# Shaping a nanobody against a Sphingobacterium leucine-rich repeat protein

The starting design is a 123-residue nanobody that lays its third binding loop, CDR3, along a strand of the target, a leucine-rich repeat domain-containing protein from Sphingobacterium. All structures and binding effects here are computed, and only experiments could confirm them.

Target sequence: MENSRLTTLPETFGKLKSLKEINARASSITDFPSSFGQLDGLLKLDFNYSKLKKFPVEICALKAVNNVILNGTNLGRLPDEIYTMRSGVIFTLYQCLNMDYDQLKEITAKRDGLVFYY

Starting nanobody: QVQLVESGGGLAKPGGSLRLSCVATGTLDYIEIFGWYRQAPGKDRELVAEISEDRRPNYADSVKGRFTISRDDAKNAVYLQMSDLKSEDTAVYYCNIKDRVRLGDIYLTLGYWGQGTRVTVSS

The predicted pose of the binder on its target:
Amino acid sequence: MENSRLTTLPETFGKLKSLKEINARASSITDFPSSFGQLDGLLKLDFNYSKLKKFPVEICALKAVNNVILNGTNLGRLPDEIYTMRSGVIFTLYQCLNMDYDQLKEITAKRDGLVFYY
Amino acid sequence: QVQLVESGGGLAKPGGSLRLSCVATGTLDYIEIFGWYRQAPGKDRELVAEISEDRRPNYADSVKGRFTISRDDAKNAVYLQMSDLKSEDTAVYYCNIKDRVRLGDIYLTLGYWGQGTRVTVSS
């Protein structure tokens, strides 16, 4: 009997080694599988207006990502793992009403290579 | 696993023609958009043409009237007929797809790129 509502990407998602872009605009996604960070070729993530409330720590492990688009999400404080993320990443965070903007300034002051638009 | 295989590149003279093909294989749900992009040495990758599932094409200004994009959904293939080729068309041409996927209640569009096929236009 299957009554559950799925809001998490399946663990097999990390096996999509040829995947370059994910557009999940307005999606119901709330959680990421631990294998998500294994998407070593992934360049662009678009989760605009999705149901995310917590920044998925797995994104910090992505080795090729350039663009993370999270406008209109209900994200708050970013995880400490953000400091381990590759350089050259642009985050778009317009209209994120719960975002800890003081933290974004702190991150920018402490490391190069992460750009936040808000 | 999804794979895109481009073919049809090569050497052409100015004013000549080439036809590029790209076949998508693997676990695909519904290819919403096929696209052709190109990258010349020292330049950024740029859109050349794309075609949506309703077969409406969109072309870069630099290729309008010279290039024609078409798709064959039975074969999961996209084609680019290039006519009146110019030296400025010299580049590596990349196939791109946007595959619309449903995972339970989650709807996603997943993007994939081919390895590229070289087009050289020289006298």

Numbering runs sequentially along each chain, without an antibody scheme. The binder's Thr109 makes backbone hydrogen bonds with the target's Asn23, and its Gly111 does so with Lys20 and Glu21. The binder's Ile106, Leu108 and Leu110 cover a mostly nonpolar patch around the target's Phe13, while its Lys98 forms a salt bridge with Glu21. The binder's first two residues reach the target around Ser18.

Each design is built on, and compared with, the best one so far, called the reference.

## The strand edge and its flanks

Problem 1. The binder's Leu103 grazes the target's Leu9, Pro10 and Phe13, and Gly111 pairs with the target's strand. What follows from changing leucine 103 to isoleucine and glycine 111 to tyrosine?

Solution. Predicted affinity falls. Ile103 rests on the target's Pro10 and Phe13, and Tyr111 keeps the backbone bonds while leaning on Glu21. These added contacts do not explain the loss.

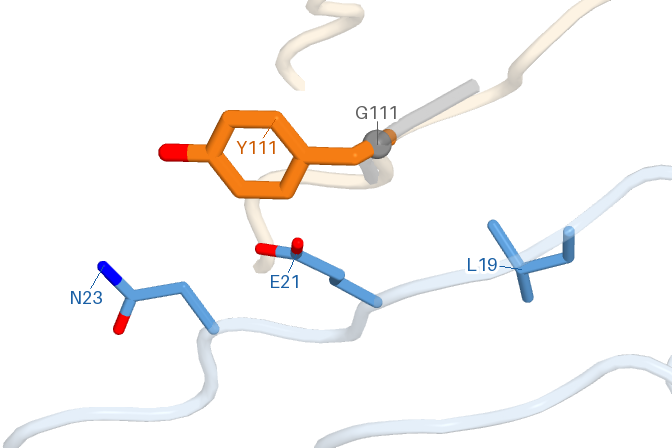
Glycine 111 to tyrosine near the target's Leu19, Glu21 and Asn23, with the old side chain gray, the new one orange and target residues blue. These views use one predicted model apiece and draw its polar contacts as dashes; some don't hold up in repeat predictions, and the text doesn't count them.

Problem 2. What if the only change is glycine 111 to valine, at the same backbone link to the target's Lys20 and Glu21?

Solution. This is predicted to weaken binding, although Val111 keeps the bonds and touches the target's Glu21. Glycine's flexibility may help in this arrangement, but the contacts give no clear reason.

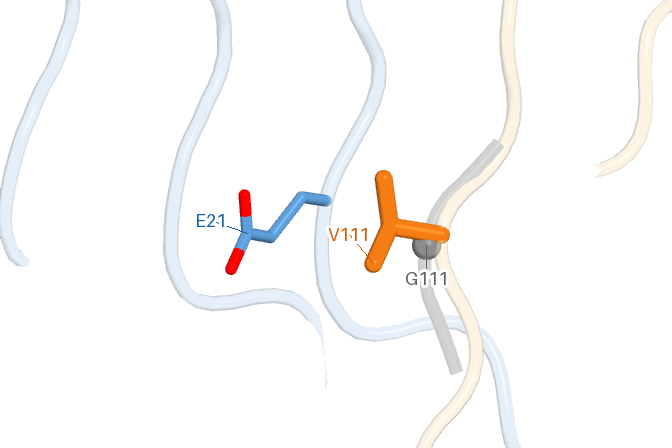
Glycine 111 to valine beside the target's Glu21.

Problem 3. The binder's Lys98 pairs with the target's Glu21, Ile106 contacts Thr7 and Ile29, and Tyr112 lies against Ser18 and Leu19. How does a design fare with lysine 98 to tyrosine, isoleucine 106 to histidine and tyrosine 112 to valine?

Solution. Predicted affinity falls sharply, and the binder cannot be placed reliably. Removing a charge, making a nonpolar contact more polar and shrinking a ring could each contribute.

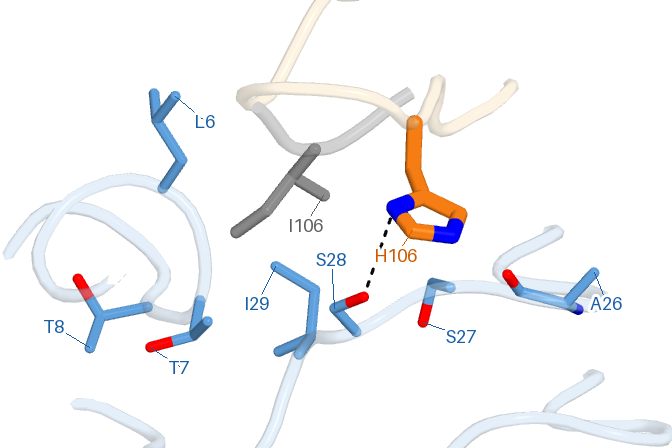
Isoleucine 106 to histidine among the target's Leu6, Thr7 and Ile29.

Problem 4. The binder's Asn96 has no stable target contact, Gly104 brushes the target's Leu6, and Asp105 brushes Arg5 and Leu6. What comes of asparagine 96 to phenylalanine, glycine 104 to methionine and aspartate 105 to phenylalanine?

Solution. The combination is predicted to weaken binding. Met104 reaches the target's Arg5, but neither phenylalanine finds a steady partner. The binder shifts, gaining a backbone bond to the target's Asn23 and losing bonds to Lys15 and Ser18. Exposing two nonpolar rings may bring little return.

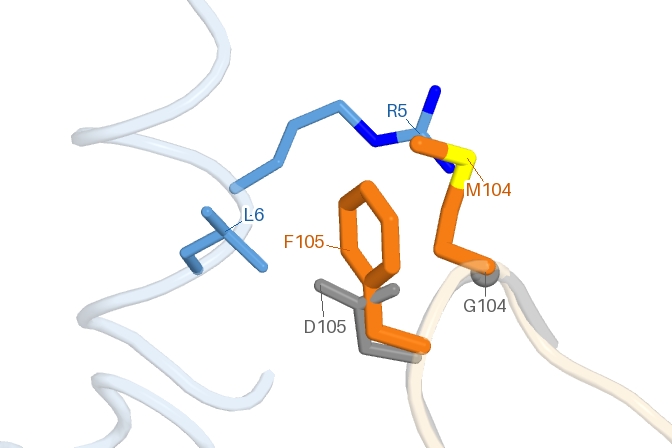
Glycine 104 to methionine and aspartate 105 to phenylalanine near the target's Arg5 and Leu6, with the old binder laid onto the new pose.

## The surface around the target's Phe13 and Ile29

Problem 5. The binder's Ile106 contacts the target's Thr7 and Ile29, Leu108 contacts Phe13 and Ala24, and Tyr112 contacts Ser18 and Leu19. What do isoleucine 106 to threonine, leucine 108 to serine and tyrosine 112 to phenylalanine do?

Solution. Predicted affinity falls steeply, with no dependable binding arrangement. Threonine and serine are smaller and more polar, so they probably leave the target's nonpolar patch poorly covered, though neither is tested alone.

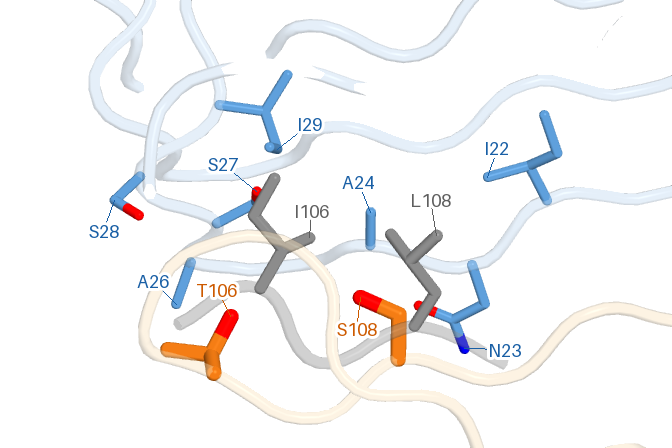
Isoleucine 106 to threonine and leucine 108 to serine near the target's Ile22, Ala24 and Ile29.

Problem 6. The binder's Leu103 only skims the target's Leu9, Pro10 and Phe13. What is the effect of leucine 103 to phenylalanine?

Solution. Predicted affinity rises, and this design becomes the reference. Phe103 sits against all three target residues, probably because its broad ring spans a surface that leucine hardly reaches. Nearby, the binder's Asp105 gains backbone bonds with the target's Leu6 and Ser28, and Leu108 gains contact with Ile22.

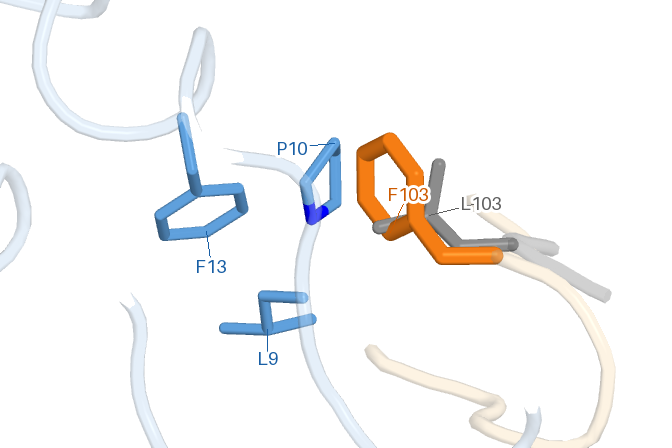
Leucine 103 to phenylalanine beside the target's Leu9, Pro10 and Phe13.

Problem 7. With the binder's Phe103 against the target's Leu9, Pro10 and Phe13, what happens on changing phenylalanine 103 to arginine?

Solution. The change is predicted to weaken binding. Arg103 holds no steady contact, and the binder's Leu108 loses the target's Ile22. A charged side chain likely prefers water to this oily surface.

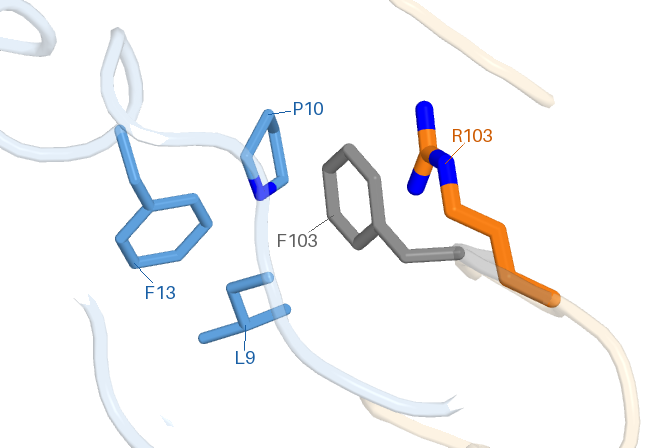
Phenylalanine 103 to arginine near the target's Leu9, Pro10 and Phe13.

Problem 8. The binder's Tyr107 lightly touches the target's Asn23 and Ser27. What about tyrosine 107 to leucine?

Solution. Predicted affinity is essentially unchanged, and the reference keeps tyrosine. Leu107 makes the same faint contacts, suggesting that the ring contributes little.

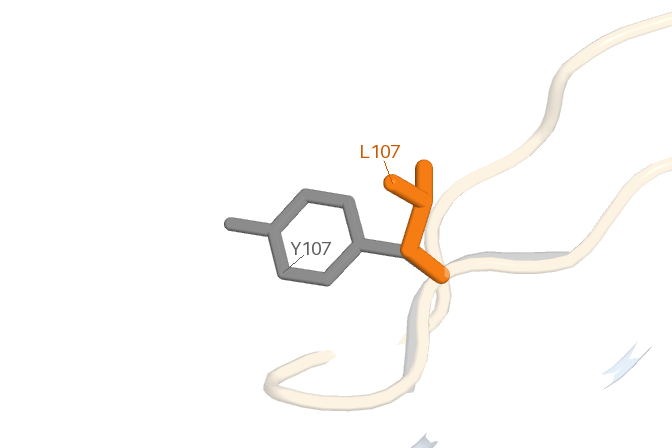
Tyrosine 107 to leucine, with no target residue close enough to draw.

Problem 9. The binder's Ile106 now contacts the target's Thr7, Thr8, Leu9 and Ile29, while Gly111 still pairs with Lys20 and Glu21. What follows from isoleucine 106 to tyrosine with glycine 111 to lysine?

Solution. The pair is predicted to weaken binding greatly, and no trustworthy placement emerges. Tyrosine may fit poorly in isoleucine's niche, and lysine brings a positive charge near the target's Lys20. Either could be responsible.

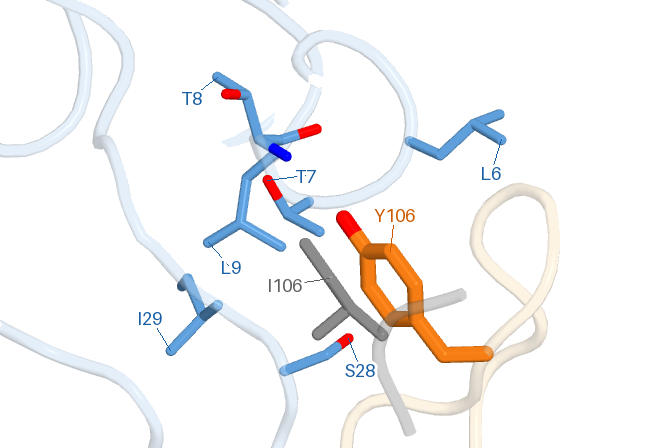
Isoleucine 106 to tyrosine near the target's Thr7, Leu9 and Ile29, with the variant laid onto the earlier pose.

## The target's strand from Lys20 to Asn23

Problem 10. The binder's Asp105 bonds through its backbone with the target's Leu6 and Ser28, Thr109 pairs with Asn23, and Tyr112 covers Ser18 and Leu19. How do aspartate 105 to glutamine, threonine 109 to serine and tyrosine 112 to glutamate play out?

Solution. Predicted affinity falls a long way. The loop slides so that Ser109 pairs with the target's Lys20 and Glu21. Gln105 bonds to the backbone of the target's Leu6 and touches Ser27, while Glu112 bonds to Ser18. These polar contacts may not repay the lost packing, including the binder's Phe103 against the target's Leu9.

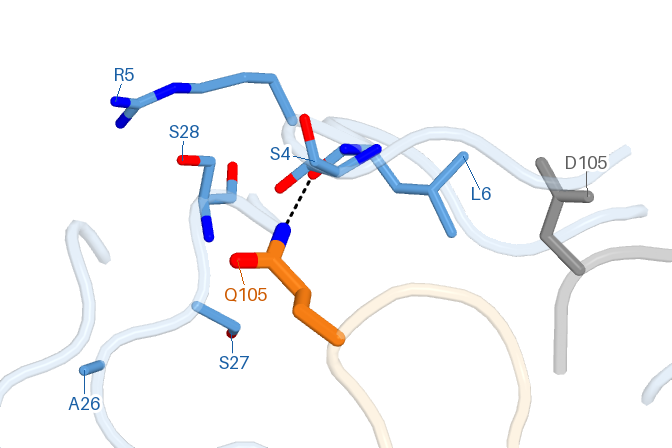
Aspartate 105 to glutamine near the target's Arg5, Leu6 and Ser27, with the old binder laid onto the new pose.

Problem 11. The binder's Thr109 pairs with the target's Asn23, and Gly111 with Lys20 and Glu21. What results from threonine 109 to leucine and glycine 111 to glutamate?

Solution. Together they are predicted to strengthen binding, giving a new reference. The strand pairing moves by two residues. Leu109 takes over the backbone bonds to the target's Lys20 and Glu21 and lies against Glu21. Glu111 pairs with the target's Ser18 and forms a salt bridge with Lys20. The binder's Phe103 trades the target's Leu9 for Leu6.

Design 10 slides similarly, so the shift alone is not enough. The benefit probably depends on side chains that suit the new alignment, though the two changes cannot be credited separately.

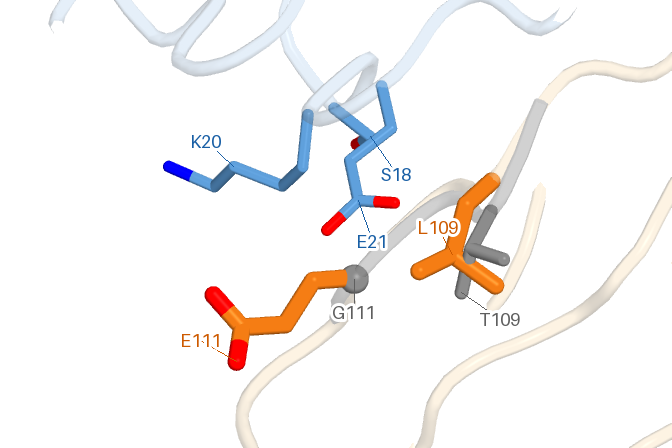
Threonine 109 to leucine and glycine 111 to glutamate beside the target's Ser18, Lys20 and Glu21, with the old binder laid onto the new pose.

Problem 12. The binder's Glu32, in CDR1, has no steady target contact, Phe103 touches the target's Leu6, Pro10 and Phe13, and Leu109 lies against Glu21. What do glutamate 32 to leucine, phenylalanine 103 to tyrosine and leucine 109 to phenylalanine bring?

Solution. Predicted affinity rises, and all three enter the reference. Leu32 still has no stable partner, Tyr103 keeps the target's Leu6 and Pro10 but loses Phe13, and Phe109 retains leucine's contacts. A ring might cover the target's Glu21 more fully, but the contacts do not explain the gain.

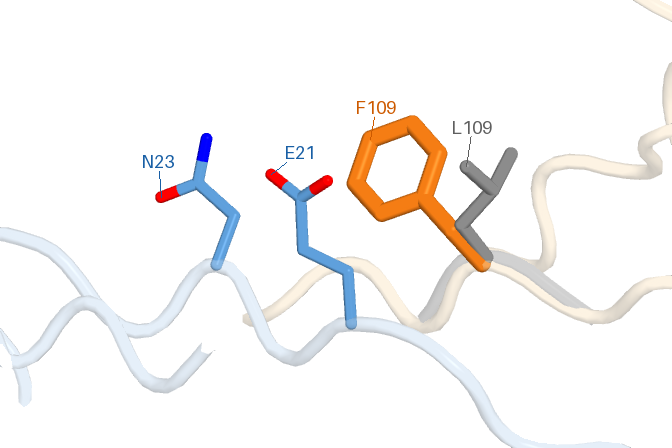
Leucine 109 to phenylalanine near the target's Glu21 and Asn23.

## The ends of the contact surface and neighboring loops

Problem 13. The binder's Tyr112 now rests only on the target's Ser18. What does tyrosine 112 to phenylalanine do?

Solution. Predicted affinity holds about level, so the reference stands. Phe112 makes the same contact, suggesting that the hydroxyl is dispensable.

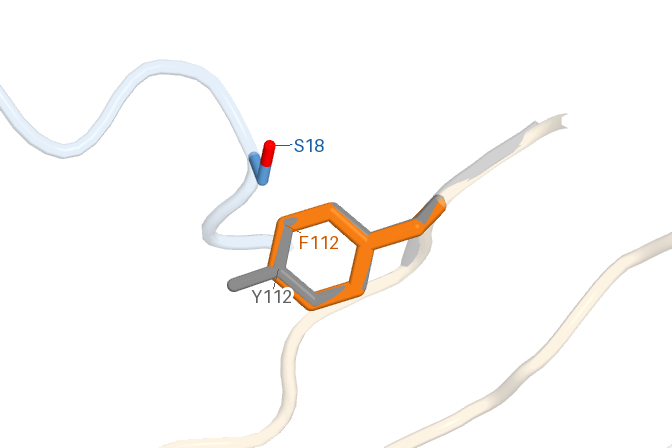
Tyrosine 112 to phenylalanine beside the target's Ser18.

Problem 14. The binder's Tyr103 contacts the target's Leu6 and Pro10, and Leu110 contacts Ser18 and Leu19. What comes of tyrosine 103 to methionine with leucine 110 to phenylalanine?

Solution. Predicted binding stays much the same, and neither change is kept. Met103 touches the target's Leu6 and Phe13, while Phe110 adds Leu16. Both sites may accept various large nonpolar groups, or the two effects may cancel.

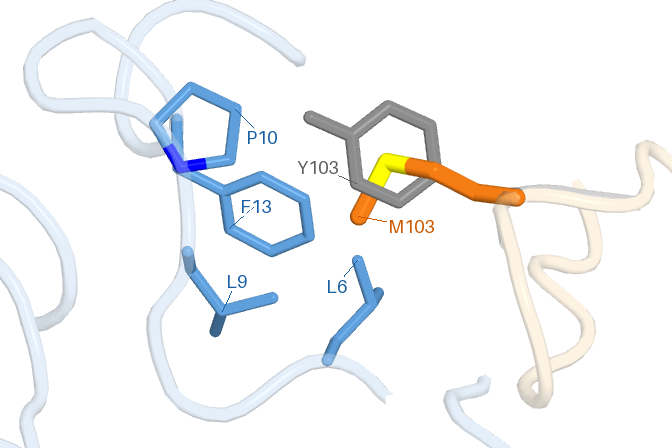
Tyrosine 103 to methionine near the target's Leu6, Leu9, Pro10 and Phe13.

Problem 15. The binder's Tyr103 contacts the target's Leu6 and Pro10, Gly104 grazes Leu6, and Asp105 touches Arg5 and bonds to Leu6's backbone. What follows from tyrosine 103 to arginine, glycine 104 to aspartate and aspartate 105 to glutamine?

Solution. Predicted affinity falls. Asp104 takes over the contacts with the target's Arg5 and Leu6, and Gln105 turns to Ala26 and Ser27. Arg103 hardly reaches the target's Leu6, and the binder's Ile106 loses it. As in design 7, lost nonpolar packing is a plausible cause.

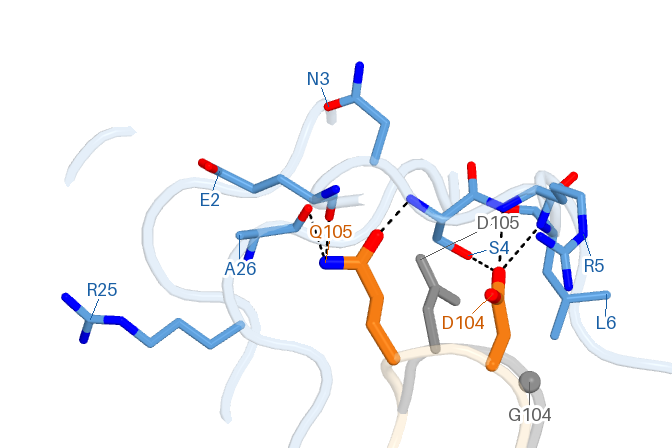
Glycine 104 to aspartate and aspartate 105 to glutamine near the target's Arg5, Leu6 and Ala26.

Problem 16. The binder's Ile33 in CDR1 and Pro57 in CDR2 have no lasting target contacts. What about isoleucine 33 to leucine and proline 57 to threonine?

Solution. There is no appreciable difference in predicted affinity, and the reference stays. Neither new residue engages the target, which likely explains the result.

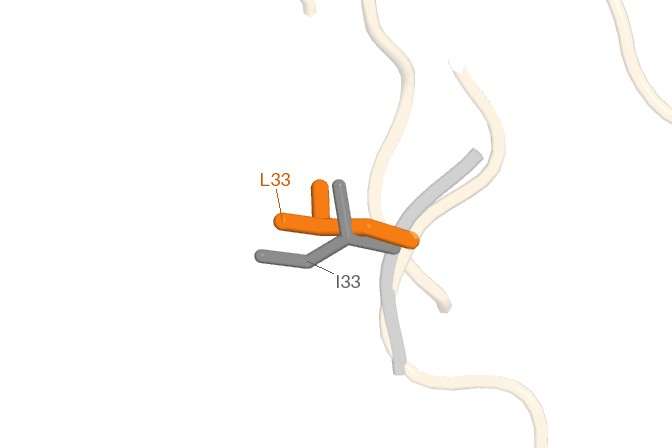
Isoleucine 33 to leucine, with no target residue near enough to show.

Problem 17. The binder's Phe109 pairs with the target's Lys20 and Glu21 and lies against Glu21. How does phenylalanine 109 to lysine fare?

Solution. It is predicted to weaken binding, even though Lys109 keeps those contacts and adds a salt bridge to the target's Glu21. An exposed charge pair competes with water and may be worth less than the ring's broad surface.

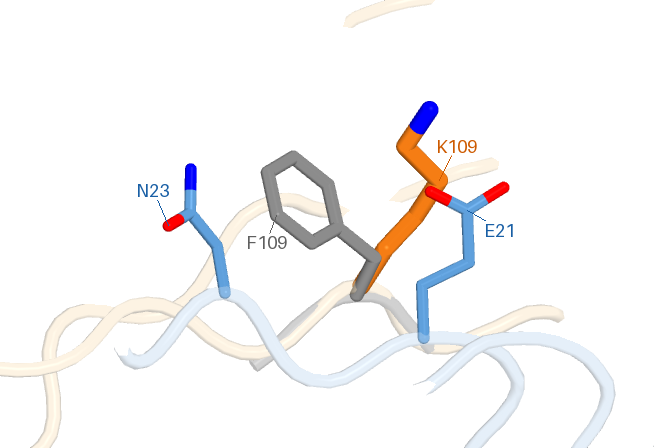
Phenylalanine 109 to lysine near the target's Glu21 and Asn23.

Problem 18. The binder's Pro57 makes no steady contact with the target. What does proline 57 to threonine do alone?

Solution. Predicted affinity is about the same, and proline stays. Thr57 also finds no target partner, consistent with design 16.

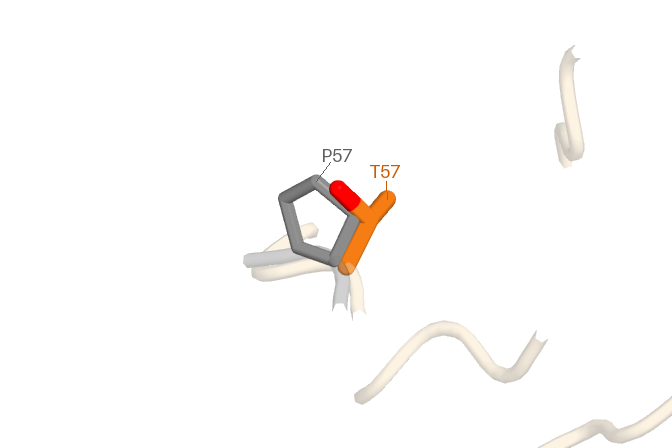
Proline 57 to threonine, with no target residue within drawing range.

## The whole interface

The best overall is design 12, carrying Leu32, Tyr103, Phe109 and Glu111. Its predicted affinity is far above the starting design's, and its interface is modelled with confidence.

Final nanobody: QVQLVESGGGLAKPGGSLRLSCVATGTLDYILIFGWYRQAPGKDRELVAEISEDRRPNYADSVKGRFTISRDDAKNAVYLQMSDLKSEDTAVYYCNIKDRVRYGDIYLFLEYWGQGTRVTVSS

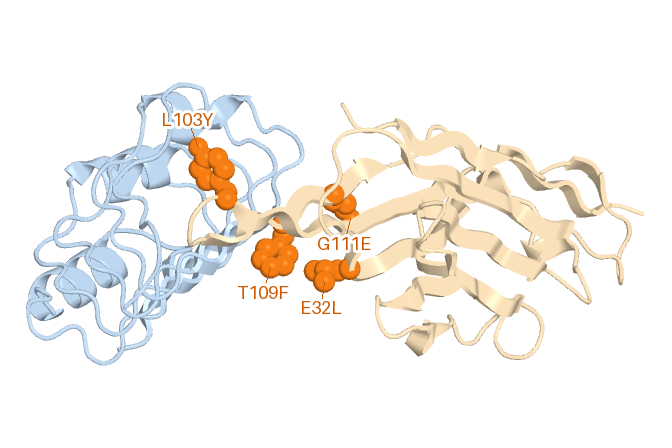
The final complex, with the target pale blue, the binder pale orange and side chains that differ from the start as orange spheres.

The predictions favor a CDR3 that pairs with the target's strand while covering the adjacent nonpolar surface. The binder's Tyr107, Phe109 and Glu111 make backbone bonds with the target's Asn23, Lys20 and Glu21, and Ser18, respectively. Position 109 favors a large nonpolar side chain over lysine. Glutamate suits 111 beside the target's Lys20, although only contact, without a salt bridge, persists in the final model.

Binder position 103 favors a ring, or possibly methionine, against the target's Leu6 and Pro10. Nonpolar side chains at 106, 108 and 110 cover the target's Ile29, Phe13 and Leu19, respectively, and Asp105 bonds to the backbone of its Leu6. Binder positions 57 and 107 tolerate the changes tried, and either tyrosine or phenylalanine serves at 112.

The predictions argue against arginine at 103 and against tyrosine or valine at 111 in the starting alignment. They also warn against replacing Ile106 or Leu108 with more polar residues, although that evidence comes only from combined changes.